Designing a minibinder against an archaeal nitroreductase family protein

The site on this nitroreductase family protein from a Candidatus Bathyarchaeota archaeon sets aromatic and aliphatic side chains beside positively charged ones. A binder must cover the greasy surface while accommodating charges that are costly to bury. All structures and binding effects described here are computed, and none has been measured.

Target sequence: MELIKLMKDRRSIRKYKGTPVSLEKVYQILEAGRYAPSGANLQPWIYIVITEESVKERIREECERVERKFHRKAPERFKAWLKEQGITPEKRFLTEAPILVVVAAYTKAPYWLESTWISIAYILLSVQSQGLGTLTYTPSETAFLNDILGLPSDYRPVAILPIGYPAEAPSPSTRPRKPLEQIVHLNRYGNKLELDEKCEDWVRVRVNP

Starting binder, 67 residues: DDALVRRVERLAAAAFPDSEFRRAVMSYIRFVARSSSGSARRDLEDLLEWLRDGLRDSGNAAALEEF

The two are predicted to dock like this:
Amino acid sequence: MELIKLMKDRRSIRKYKGTPVSLEKVYQILEAGRYAPSGANLQPWIYIVITEESVKERIREECERVERKFHRKAPERFKAWLKEQGITPEKRFLTEAPILVVVAAYTKAPYWLESTWISIAYILLSVQSQGLGTLTYTPSETAFLNDILGLPSDYRPVAILPIGYPAEAPSPSTRPRKPLEQIVHLNRYGNKLELDEKCEDWVRVRVNP
Amino acid sequence: DDALVRRVERLAAAAFPDSEFRRAVMSYIRFVARSSSGSARRDLEDLLEWLRDGLRDSGNAAALEEF
Repeated sequence: MELIKLMKDRRSIRKYKGTPVSLEKVYQILEAGRYAPSGANLQPWIYIVITEESVKERIREECERVERKFHRKAPERFKAWLKEQGITPEKRFLTEAPILVVVAAYTKAPYWLESTWISIAYILLSVQSQGLGTLTYTPSETAFLNDILGLPSDYRPVAILPIGYPAEAPSPSTRPRKPLEQIVHLNRYGNKLELDEKCEDWVRVRVNP
Repeated sequence: DDALVRRVERLAAAAFPDSEFRRAVMSYIRFVARSSSGSARRDLEDLLEWLRDGLRDSGNAAALEEF
């Protein structure tokens, strides 16, 4: 599969089949993540693979408690809008996905957060390449994960990745992306590439160096 | 109104750096900002107050001084 196609096809998946995910697939996914670059090659990330239902249930309960706290204090117009959008504190994917991976990082390493997000990005693509689905989920508060998972205080959870076979209908469209001419600057901020005013497919011309 | 929207967006980013709830807040800000409703300013001001309270509770006083 072409790398750019893989990136374009990847979507956040919030509904999962109960079909088990093999340990082999999990290791292949995490192998991709461990090859991410990091500051001073310190590789500050760790992966906590969670398969036990009781642990997933405890994590979901705490995530939903944190979300309910913020939801309760929100302005009434915003709460009404959330209800209309079907956005609730409920995080069913945390128990419906057969696997959760909590990605945490050693906070004393330089660039620990940036390095860890590179690892997560590699994982997202690897999950897609295995025919699985995932999303990146960071609760508004993460300290409860240290208690649940026994993490030392100098390790901070960065994201929870549910992993499983998608139960959502395929969607061919992705969220729109800004065109390259809007985000690319030549040599200096604000210095845009000169476009051929007669060429309507500028992106094709500029993407193939 | 663009200035108010940008202030609310900056505060939301500071209050909820990496949560899925932040994405919902950002979507709502954009929804209200695109609305031609007469209550759009009030809705953004209510959201701003709520975000300030959230930052005050988290102890992020530097971000509060900007707002």

In the starting model, binder helices 2 and 3 lie against a largely helical stretch of the target running from F70 to W81. Each trial mutates the parent sequence, meaning the best design so far, and is compared with it.

Trial 1. L47Y, in binder helix 3, makes predicted binding weaker. The leucine rests against target P75 and F78, whereas the tyrosine variant cannot be placed reliably on the target. A larger ring with a polar tip may fit this nonpolar spot poorly. The parent sequence keeps L47.

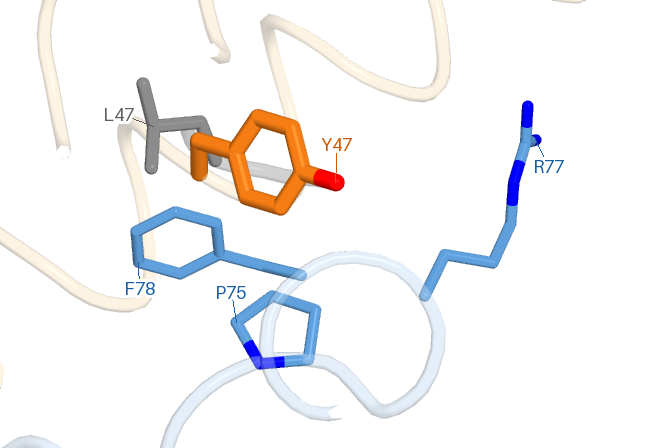
Binder L47Y near target P75, R77 and F78, with the old side chain gray, the new one orange and target residues blue. Each close-up shows one of several predicted models, with close polar atoms joined by dashes; the text follows the consensus of the predictions, so the two can differ.

Trial 2. With Y28S in helix 2, predicted binding is weaker. The tyrosine lies across target R77, F78 and W81, and the serine variant has no dependable binding mode. Serine is probably too small to replace a ring suited to both aromatic neighbors and an arginine. Y28 stays.

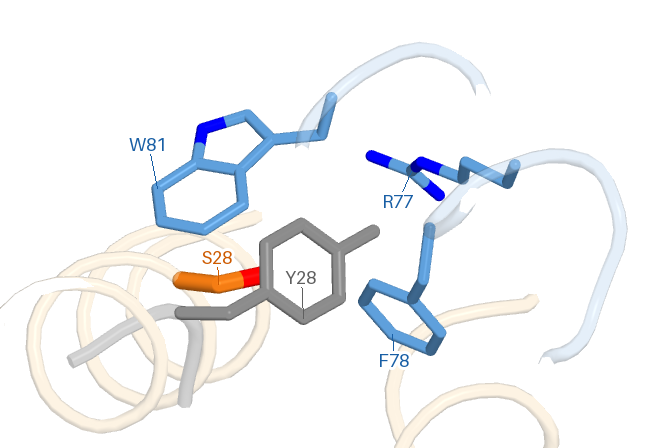
Binder Y28S with target R77, F78 and W81.

Trial 3. E20K and Y28F, both in helix 2, together weaken predicted binding. Binder E20 forms salt bridges with target R14 and K91, which lysine could repel, while F28 keeps the ring but lacks the hydroxyl. The modelled complex is uncertain and neither mutation is isolated, so both are dropped without assigning blame.

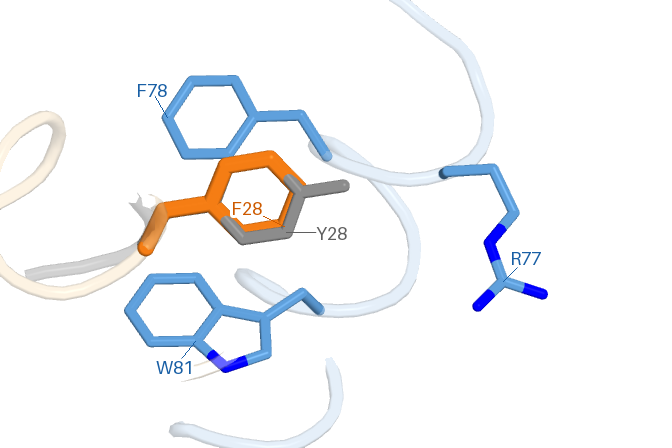
Binder Y28F, overlaid on the parent's pose, with target R77, F78 and W81.

Trial 4. S27G, in helix 2, leaves predicted binding about the same. Serine touches target W81 and glycine only grazes it, suggesting that this small contact contributes little. The parent sequence is unchanged.

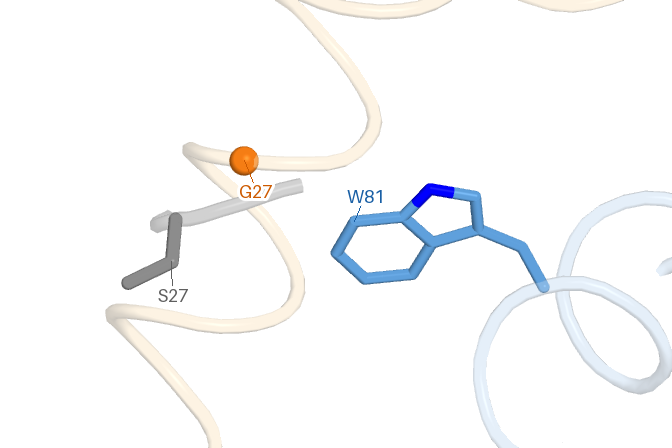
Binder S27G beside target W81.

Trial 5. Pairing E20F with Y28R gives weaker predicted binding. The binder gives up the acid facing target R14 and K91, and swaps the ring beside target R77, F78 and W81 for a positive charge. Either could hurt, but with no trustworthy model of the complex the cause stays open. Neither is kept.

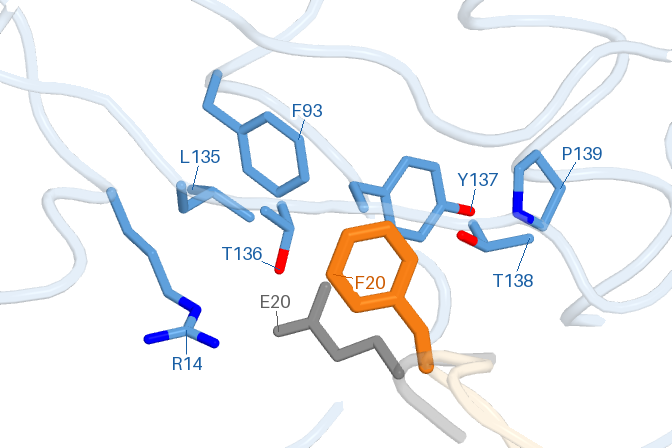
Binder E20F, overlaid on the parent's pose, with target residues including R14, F93, Y137 and T138.

Trial 6. For E20M alone, predicted binding is essentially unchanged. Methionine forms no salt bridges and only brushes target R14 and K91. The charge pairing therefore seems dispensable in this parent sequence, at least when a flexible, neutral side chain replaces it. E20 remains.

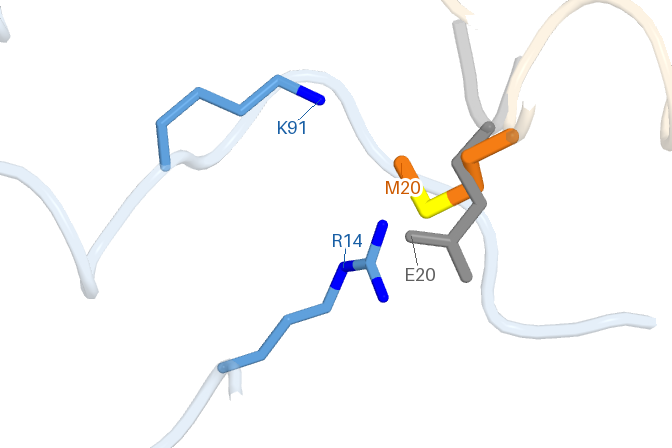
Binder E20M near target R14 and K91, with the old binder overlaid on the new pose.

Trial 7. A24F, in helix 2, makes predicted binding much stronger. Alanine reaches only target I87, while phenylalanine also meets target L82, plausibly filling unused hydrophobic space. Contacts shift elsewhere too: binder E20 gains hydrogen bonds with target T138, including one between backbones, while binder D46 leaves target P75 and binder L47 leaves target F78. The gain may reflect both the ring and this reseating. A24F enters the parent sequence.

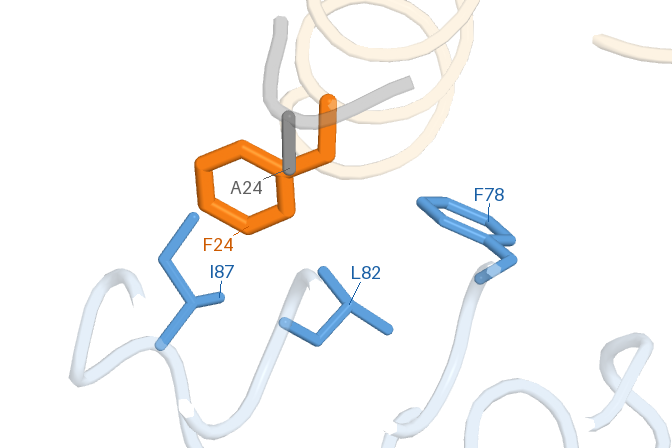
Binder A24F with target F78, L82 and I87.

Trial 8. Predicted binding is stronger with R22G, in helix 2. Neither arginine nor glycine makes a lasting contact with the target, so the contacts do not explain the result. Removing positive charge near a basic site, or freeing the local backbone, are only possibilities. R22G is carried forward.

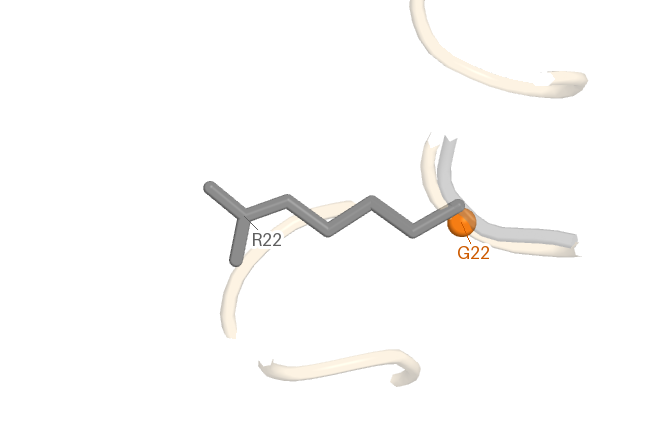
Binder R22G, with no target residue close enough to draw.

Trial 9. D18N, in the loop before helix 2, and E20I together make predicted binding much weaker. Binder D18 only skims target L113 and T138, whereas N18 hydrogen-bonds to the backbone of target V158. I20 preserves the contact with target Y137 and the backbone hydrogen bonds with T138, but loses the salt bridges to R14 and K91. Binder R23 also loses a hydrogen bond to target T138. Removing both acids may be costly here, though their effects cannot be separated. Both mutations are discarded.

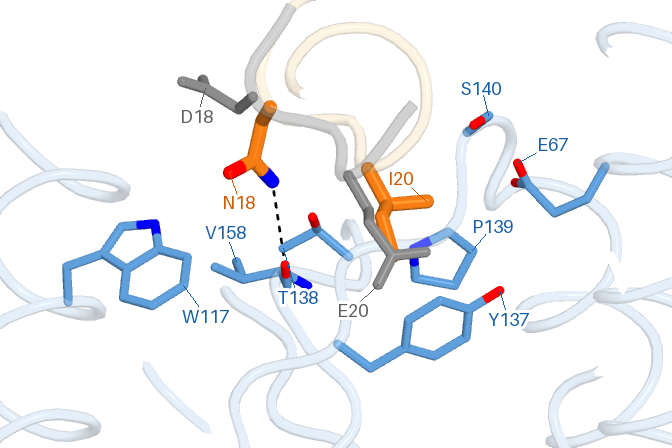
Binder E20I and D18N with target residues including Y137, T138, P139 and V158.

Trial 10. V8A, in helix 1, has no clear effect on predicted binding. Neither side chain steadily touches the target, consistent with a position outside the interface. The parent sequence retains V8.

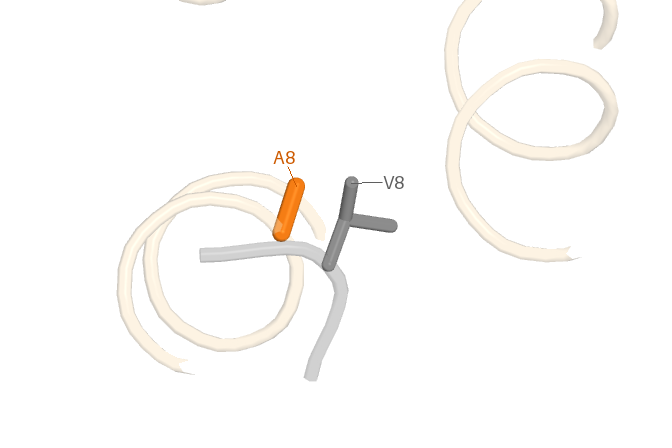
Binder V8A, with no target residue within drawing range.

Trial 11. E20R leaves predicted binding much weaker. The parent's glutamate pairs with target R14 and K91, lies against Y137 and bonds through its backbone to T138, while the arginine variant finds no reliable placement. Repulsion from the target's basic residues is a likely cause, which fits both the earlier tolerance of neutral methionine and the loss in the trial containing E20K. E20 is retained.

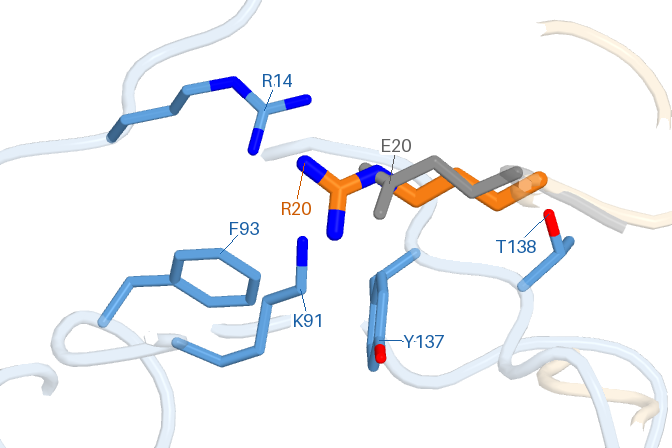
Binder E20R, overlaid on the parent's pose, with target residues including R14, K91, Y137 and T138.

Trial 12. Combining V25F and S27A in helix 2 greatly weakens predicted binding. Binder V25 sits against target F78 and binder S27 against target W81, but the variant's position is too uncertain to read new contacts. Crowding by F25 is the likelier explanation, since position 27 tolerated glycine earlier, though neither mutation is tested alone. Both are set aside.

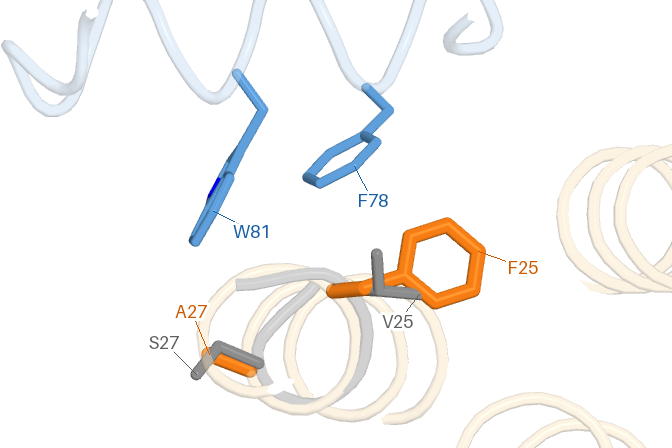
Binder V25F and S27A with target F78 and W81.

Trial 13. F16Y, in the loop before helix 2, gives weaker predicted binding. Both rings lie against target F70, so the contacts offer no explanation. The added hydroxyl may be partly buried without a partner. F16 stays.

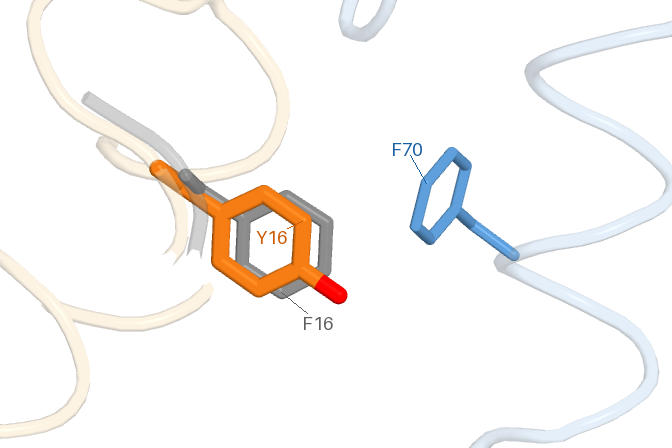
Binder F16Y beside target F70.

Trial 14. With R23N in helix 2 and W50K in helix 3, predicted binding is much weaker. Binder R23 hydrogen-bonds to target T138. Binder W50 covers target K73, A74, P75 and F78 and hydrogen-bonds to the K73 backbone. The variant yields no convincing complex. Replacing a broad indole with a positive charge beside target K73 looks damaging, but R23N may contribute. Neither is adopted.

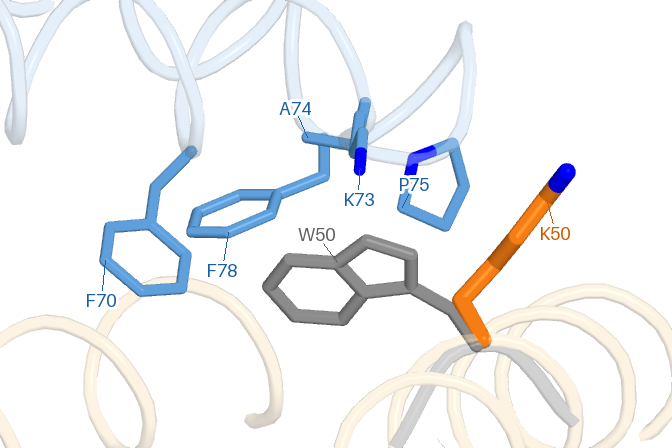
Binder W50K, overlaid on the parent's pose, with target F70, K73, A74, P75 and F78.

Trial 15. V8A in helix 1 and G54V in helix 3 make predicted binding stronger. Position 8 remains off the interface. Glycine 54 has no steady target contact, whereas valine reaches target F70, and binder F21 gains contact with target L82. Since V8A alone changed little in this same parent sequence, the gain probably comes from V54 extending the hydrophobic face. Both mutations are kept.

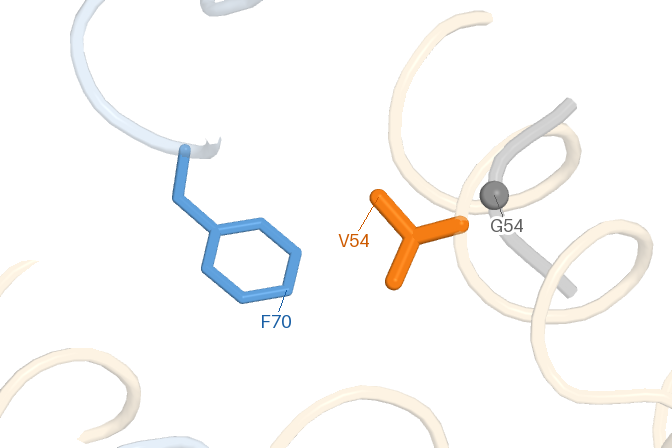
Binder G54V beside target F70.

The best design carries V8A, R22G, A24F and G54V. Its predicted binding is much stronger than that of the starting binder, and its interface is modelled with confidence.

Final binder: DDALVRRAERLAAAAFPDSEFGRFVMSYIRFVARSSSGSARRDLEDLLEWLRDVLRDSGNAAALEEF

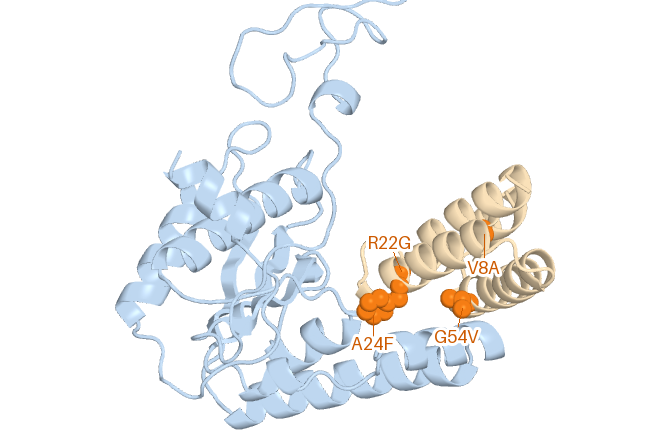
The whole final complex, with the target pale blue, the binder pale orange and side chains that differ from the start as orange spheres.

The predictions favor a continuous hydrophobic face against this target. On the binder, F24 meets target I87, F21 spans target F70, H71, F78 and L82, and F16 and V54 also cover target F70. Large aromatics appear to suit positions 28 and 50, with binder Y28 across target R77, F78 and W81, and binder W50 over target K73 to P75 and F78. Compact aliphatic side chains suit binder positions 25 and 47, beside target F78. Binder F31 and D43 also touch target W81 and R77, respectively, but are untested.

At the polar edge, the predictions favor keeping binder E20, with its acid facing target R14 and K91 and its backbone bonded to target T138, although methionine is tolerated in the starting design. Glycine is preferred to arginine at binder position 22 for reasons that remain unclear. On the binder, the predictions argue against positive charge at 20, tyrosine at 16 or 47, and serine at 28. Evidence from paired mutations also cautions, less firmly, against a bulky ring at 25, lysine at 50, and removing the acids at 18 and 20 together.